The target was a DeoR-family transcription repressor from Pasteurellaceae.

Target sequence: MNENFRHKKLLSILEAKQMLSTLEIMELLNVSPATARRDINKLSEQNKLRKVRNGVEAIHSCIVQVSEPTTITQLAEKTRIAKMASNLCRDDDSIIMTCGTTMQLLGQQLCGRNVQIITNSLPLANYLIEQHDDVVIMGGQYNKEKKVTLSLNQQKEFVYAANIMFTSGRSFTTDGLFKTDMIIANSEAQMSYKANKYVVLLDSSKLDAEVGMLFRDIRKIDLLITGKEADATVIKKLREQGLEIMLA

Starting minibinder sequence: GREEIIEEALNLLYMLYFILARYAPEEARKIRIKIKRMVRRGDFSAKSFRELLDEFKKLSKEVEKKMSEKDREEAEELLRELEKAIKELEEEEQ

Co-folded model of the target and the binder:
């Protein structure tokens, strides 16, 4: 197995597991301790992983900065959703991404690809500006608690144009997408943008309850991506409304 | 199981739509309407999926000279994966 193949395999497994010990790397790649350390050092120098005590972690493990603690099961589902969402993006696309854990994971999937990423999330922007070529940070008043820029949108001369807008929320029903944070919801409603597709990313746990205020009518949502853990009866009801749904 | 094959086929249809709509938005939209109709009726037969596969194959061929090499290769892989899923669904229906 040549060096390039080892590095691709290591990074692929690390993305899924988030952390690997040096011993695990030796076993997975079938290499000596010296070779494992050399590979780790090269990838760390390339900023593709982070060295930690007795191992490595994914460079993208900044999820703690974005949201409340997330269980390993919730993280796995959100990661599958983000991976599937990233596969909808094509080279030269412009993509709007709002705040949240799933958006952070999507940004990690898109990082380094030939796409423009437009975001109001400072944690996502901070992650991307050192590692991604084309980042647009939406201007506005920074809210320290929410870690987002809030749209001022008092000047209607600038319109963000995107091929796809990705967003999340608190819950989803046959009426559409609900949000509970009215400061964020109001700011997002005032965003001056146009997008060819509006795609909602939500893990399956958010499909069972009507919580908060209706933010976007189901008829204005082009696609929902959720996990295969979703209740089949709920998915059937949503599809009967004409909603397109991918299960990750 | 049958349900997993159906969901995989739907995911592949949507991925094909996202690629091809970039090069032929109106023709791709016509196929998307048929997908929505299939889903609304709950008509997840292998025959229904094969009809959509054939339409995407035709569209992909029509726009192949406009497509980037990367997008063309991915569309071809997705078409092949969809055909494989449909064959599995046909076997389930026998």
């Amino acid at each position: 197995m040549n060096e390039n193949f080892r590095h691709k395999k290591l990074l692929s497994i690390l993305e899924a597991k988030q952390m690997l010990s040096t011993l695990e790397i030796m076993e997975l790649l079938n290499v000596s301790p010296a070779t494992a350390r050399r590979d780790i050092n090269k990838l760390s120098e390339q900023n593709k992983l982070r060295k930690v005590r007795n191992g490595v972690e994914a460079i993208h493990s900044c999820i703690v900065q974005v949201s409340e603690p997330t269980t390993i099961t919730q993280l796995a589902e959100k990661t599958r959703i983000a991976k599937m969402a990233s596969n909808l993006c094509r080279d030269d696309d412009s993509i709007i991404m709002t705040c949240g854990t799933t958006m952070q994971l999507l940004g990690q999937q898109l990082c380094g690809r030939n796409v423009q990423i437009i975001t109001n999330s400072l944690p996502l922007a901070n992650y991307l500006i050192e590692q991604h070529d084309d980042v647009v940070i939406m201007g506005g008043q920074y809210n320290k608690e929410k870690k987002v820029t809030l749209s001022l949108n008092q000047q209607k001369e600038f319109v963000y144009a995107a091929n796809i807008m990705f967003t999340s929320g608190r819950s989803f029903t046959t009426d559409g997408l609900f949000k509970t944070d009215m400061i964020i919801a109001n700011s997002e409603a005032q965003m001056s943008y146009k997008a060819n597709k509006y795609v909602v990313l939500l893990d399956s746990s958010k499909l069972d309850a009507e919580v908060g205020m209706l933010f976007r009518d189901i008829r204005k949502i082009d696609l929902l991506i959720t996990g295969k853990e979703a209740d089949a009866t709920v998915i059937k009801k949503l599809r009967e409304q004409g909603l397109e749904i991918m299960l990750a | 199981g049958r349900e997993e094959i159906i969901e995989e086929a739907l995911n592949l249809l949507y991925m094909l739509y996202f690629i091809l709509a970039r090069y032929a938005p109106e023709e791709a939209r016509k196929i998307r309407i048929k997908i929505k109709r299939m889903v609304r009726r709950g008509d997840f037969s292998a025959k229904s999926f094969r009809e959509l596969l054939d339409e995407f194959k035709k569209l992909s061929k029509e726009v192949e000279k406009k497509m980037s090499e990367k997008d063309r290769e991915e569309a071809e892989e997705l078409l092949r994966e969809l055909e494989k899923a449909i064959k599995e669904l046909e076997e389930e229906e026998q």

All structures and binding outcomes here were predicted by computer, and none was measured.

## Variant 1: D71A

Binder Asp71, on helix 4, formed a salt bridge with target Arg90. With D71A, the predicted interaction lost much of its strength against the starting design. The binder could no longer be placed reliably on the target. Alanine cannot pair with arginine, so this charge pair probably helped anchor the complex.

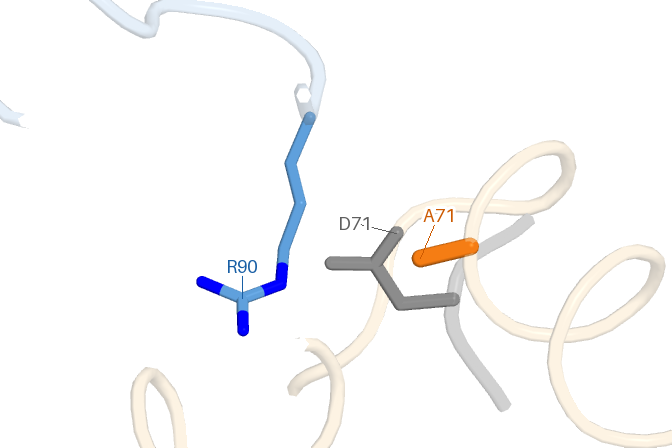
D71A beside target Arg90, with the old side chain in gray, the new one in orange and the target residue in blue. Each close-up shows one of several predicted models, with close polar atoms joined by dashes; the text follows the consensus of the predictions, so the two can differ.

## Variant 2: N11L, R22I and R32H

Binder Asn11 lay against target Met84 and Met246 and hydrogen-bonded to the Leu247 backbone. Binder Arg22 formed a salt bridge with target Asp93, as did binder Arg32 with target Asp222 and Glu244. With all three replaced, the binder ended up binding far worse in the prediction. No dependable structure emerged. Losing polar anchors was a plausible cause, though no single mutation could be blamed.

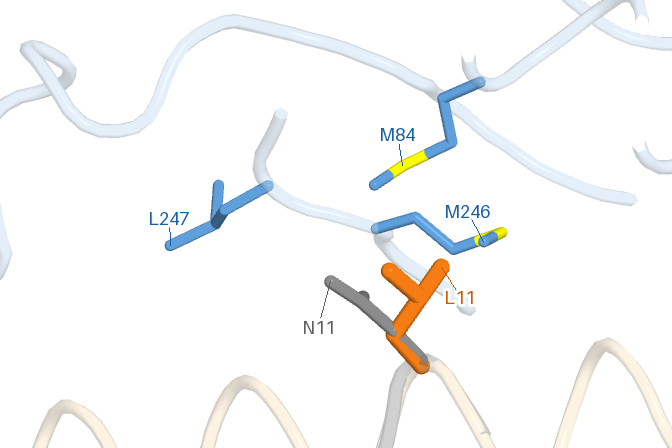
N11L, overlaid on the earlier design's pose, with target Met84, Met246 and Leu247.

## Variant 3: Y14L, F18M and K70Q

Binder Tyr14 rested on target Glu244 and Met246, while binder Phe18 sat among target Leu88, Ile164, Lys197 and Leu223. Binder Lys70 paired with target Asp91. The model suggested that these mutations left affinity far lower than before. The binding geometry became uncertain, perhaps because two broad rings and a salt bridge were removed at once.

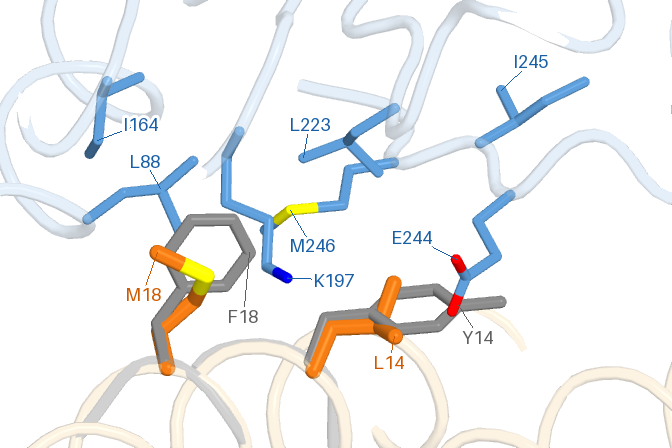
F18M and Y14L, overlaid on the earlier design's pose, near target Leu88, Leu223, Glu244 and Met246.

## Variant 4: N11H

This mutation changed only binder Asn11, the helix 1 residue bonded to the backbone of target Leu247. The modelled interaction was much weaker than that of the starting design. Without a trustworthy pose, the new contacts were unknown. Histidine can also form hydrogen bonds, but its ring may not have fitted where the compact amide did.

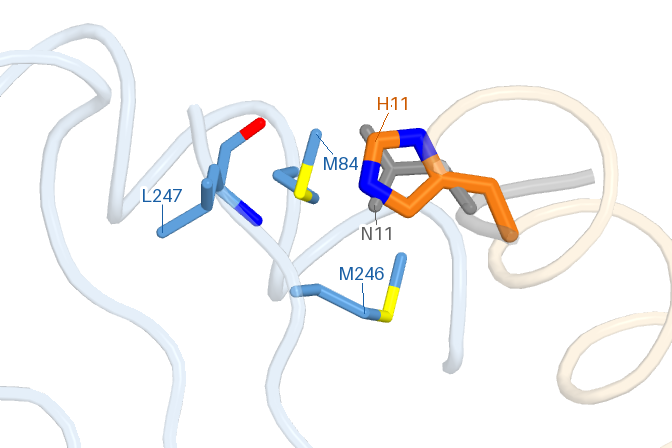
N11H with target Met84, Met246 and Leu247.

## Variant 5: F18Y

Binder Phe18, on helix 1, occupied the largely hydrophobic patch formed by target Leu88, Ile164, Lys197 and Leu223. With F18Y, the binder was predicted to bind better, and this became the best design so far. Tyrosine kept the same partners. Its hydroxyl may have suited the polar edge near target Lys197, although no new hydrogen bond appeared to explain the gain.

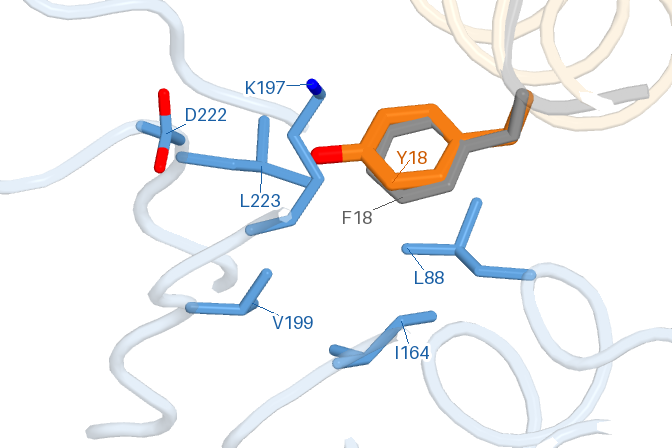
F18Y among target Leu88, Ile164, Lys197 and Leu223.

## Variant 6: E7G

Binder Glu7, early in helix 1, made a salt bridge with target Arg239 and leaned on target Leu247. The model put affinity after E7G far below that of the F18Y design. Glycine made no lasting contact with the target. The lost charge pair and packing probably mattered, and glycine may also have loosened the helix.

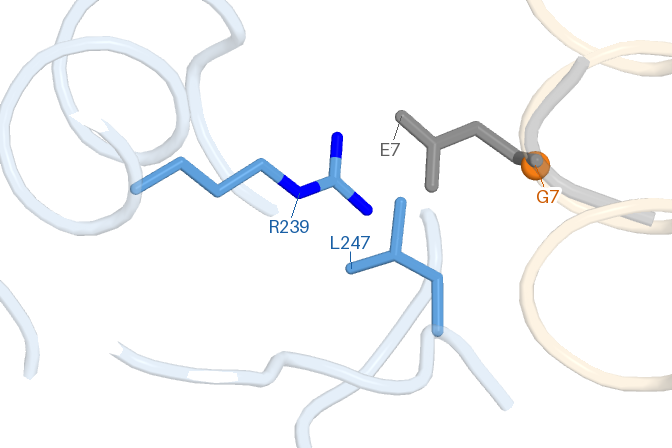
E7G with target Arg239 and Leu247.

## Variant 7: V39L

Binder Val39, on helix 2, sat against target Arg239. The predicted interaction of the V39L variant lost strength against the best design so far. Leucine only grazed target Arg239, Leu243 and Glu244, suggesting that the longer hydrophobic side chain fitted this spot less snugly.

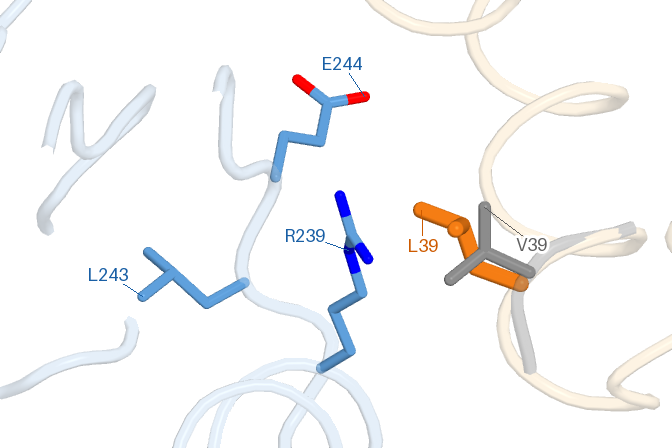
V39L with target Arg239, Leu243 and Glu244.

## Variant 8: Y14F

Y14F removed the hydroxyl from binder Tyr14, which lay on helix 1 against target Glu244 and Met246. The binder ended up with far worse computed binding. Phenylalanine still touched both residues, so the contacts did not explain the drop.

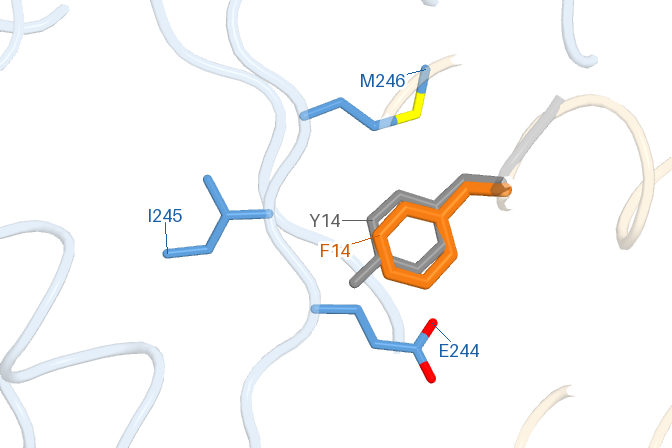
Y14F with target Glu244, Ile245 and Met246.

## Variant 9: F44Y

Binder Phe44 lay in a loop and had no persistent contact with the target. The model suggested that F44Y left affinity higher than before, so it joined F18Y in the best design so far. The new tyrosine just brushed target Arg239. A more polar ring may have suited that charged neighbour, but so faint a contact was weak evidence.

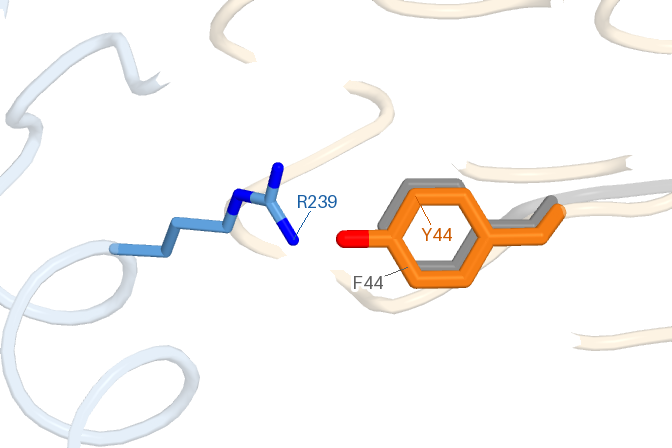
F44Y near target Arg239.

## Variant 10: I19L

Binder Ile19, on helix 1, rested against target Arg90. The I19L variant roughly kept the predicted strength of the best design so far and was not carried forward. Leucine touched the same arginine. Elsewhere, binder Arg22 gained a hydrogen bond to the target Leu88 backbone, binder Tyr18 lost touch with target Ile164, and binder Glu74 traded its salt bridge with target Arg90 for simple packing. These shifts may have cancelled out.

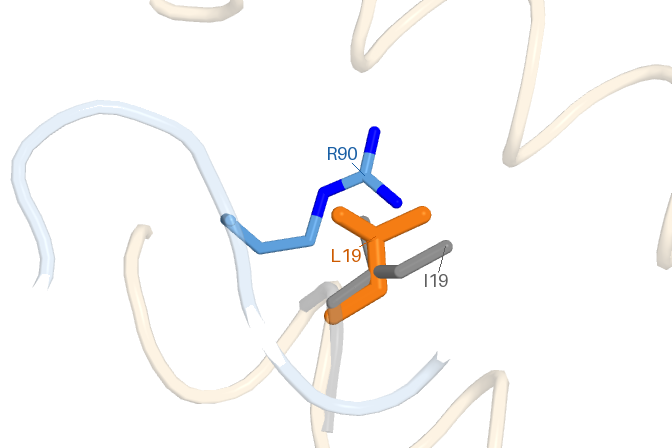
I19L beside target Arg90.

## Variant 11: M15V, Y18Q and R32Y

Binder Met15 touched target Met84 and Met246, binder Tyr18 covered the hydrophobic patch, and binder Arg32 paired with target Asp222 and Glu244. With these three mutations, the binder was expected to bind far worse. The model settled on no reliable arrangement. Losing the ring at position 18 and the charge at 32 was a likely cause, but the individual effects could not be separated.

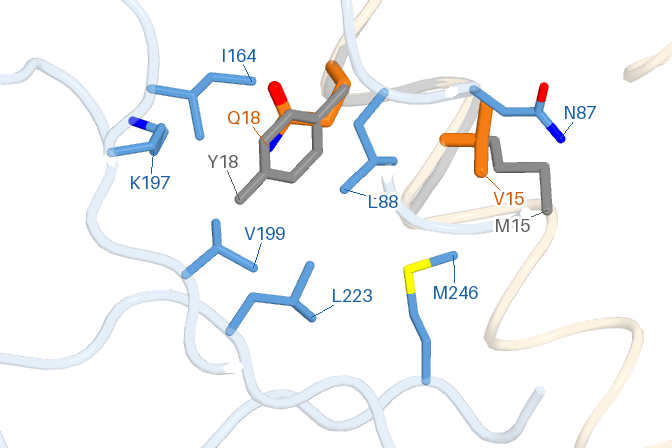
Y18Q and M15V, overlaid on the earlier design's pose, near target Leu88, Ile164, Leu223 and Met246.

## Variant 12: Y14I

Y14I put a branched aliphatic side chain in place of binder Tyr14, which contacted target Glu244 and Met246. The model indicated much lower affinity than for the best design so far. Isoleucine kept target Met246 and reached Leu223 but lost Glu244. In these surroundings, the new packing apparently could not make up for the tyrosine.

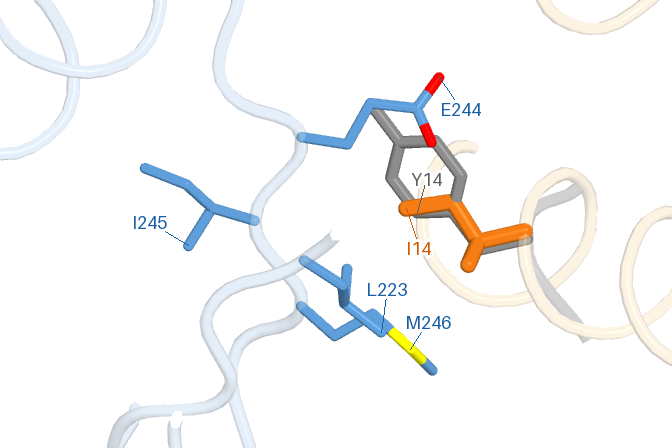
Y14I with target Leu223, Glu244 and Met246.

## Variant 13: Y14I, M15S and V39N

Binder Tyr14 and Met15 both touched target Met246, and also target Glu244 and Met84 respectively. Binder Val39 met target Arg239. The predicted interaction of this triple variant gained strength, making it the best design so far.

Binder Ile14 again lay against target Leu223 and Met246, binder Ser15 only skimmed target Leu88 and Met246, and binder Asn39 stayed against target Arg239. Because Y14I alone had been so costly, M15S, V39N or both must have made the difference. The small serine might have let isoleucine settle better, or asparagine might have suited the charged surface, but neither was tested alone.

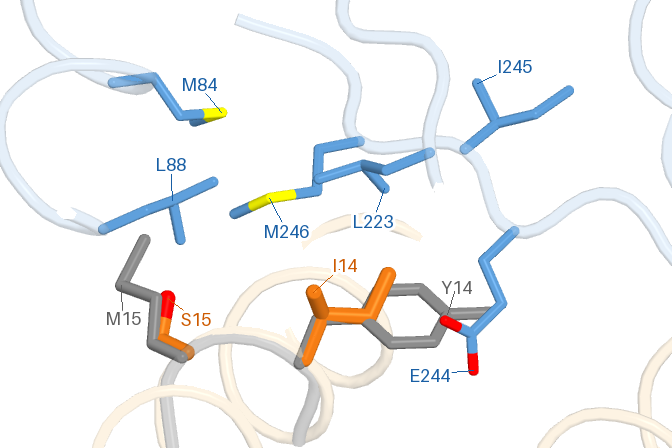
Y14I and M15S with target Met84, Leu88, Leu223 and Met246.

## Variant 14: E74S

Binder Glu74, on helix 4, formed a salt bridge with target Arg90. With E74S, the binder ended up binding about as well as before in the model, and the mutation was not kept. Serine hydrogen-bonded to the same arginine, and binder Arg22 gained a hydrogen bond to the target Leu88 backbone. These bonds probably compensated while binder Asp71 still supplied a negative charge.

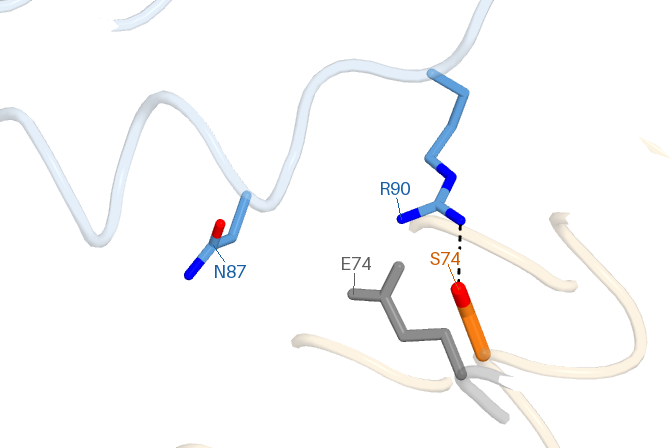
E74S with target Asn87 and Arg90.

## Variant 15: R22A, K36R and R40L

Binder Arg22 lay along target Arg90 and paired with target Asp93. On helix 2, binder Lys36 touched target Glu244, and binder Arg40 lightly met target Arg239, Glu240 and Gly242. The model suggested that these mutations left affinity far lower than before. Binder Ala22 hardly reached target Arg90, while binder Arg36 and Leu40 both rested on target Gly242. The lost salt bridge was a plausible cause, though the helix 2 changes may have contributed.

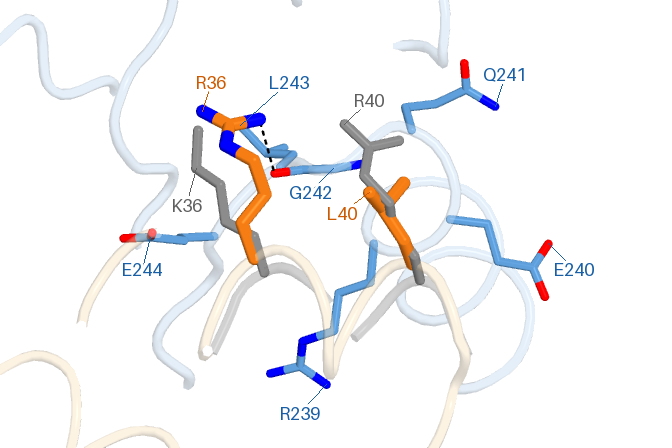
K36R and R40L with target Arg239, Glu240, Gly242 and Glu244.

## The final design

The best design overall was variant 13, carrying Y14I, M15S, F18Y, V39N and F44Y. It was predicted to bind far better than the starting design, with a confidently modelled interface.

Final sequence: GREEIIEEALNLLISLYYILARYAPEEARKIRIKIKRMNRRGDYSAKSFRELLDEFKKLSKEVEKKMSEKDREEAEELLRELEKAIKELEEEEQ

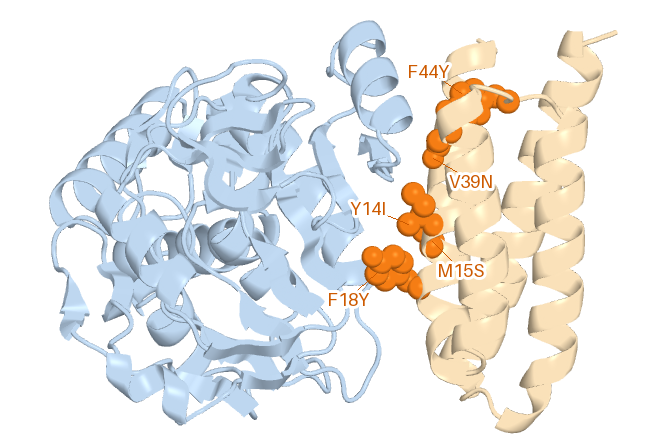
The final complex, with the target in pale blue, the binder in pale orange and the side chains that differ from the start as orange spheres.

The predictions favored a hydrophobic centre on binder helix 1. Tyrosine did best at position 18, against target Leu88, Ile164, Lys197 and Leu223, and a compact asparagine at 11 reached the target Leu247 backbone. Position 14 depended on context: tyrosine was preferred among single mutations, and isoleucine succeeded only alongside binder Ser15 and Asn39. Binder position 19 accepted isoleucine or leucine, and loop position 44 preferred tyrosine to phenylalanine.

Around that centre, the predictions favored complementary charges, most clearly binder Glu7 for target Arg239 and binder Asp71 for target Arg90, whereas binder position 74 tolerated serine. Binder Arg22, Arg32 and Lys70 paired with target acids and seemed worth keeping, although they were changed only in combinations. The changes to avoid were stripping the acid from binder position 7 or 71, putting histidine at 11 or leucine at 39, and swapping Tyr14 for phenylalanine or isoleucine on its own.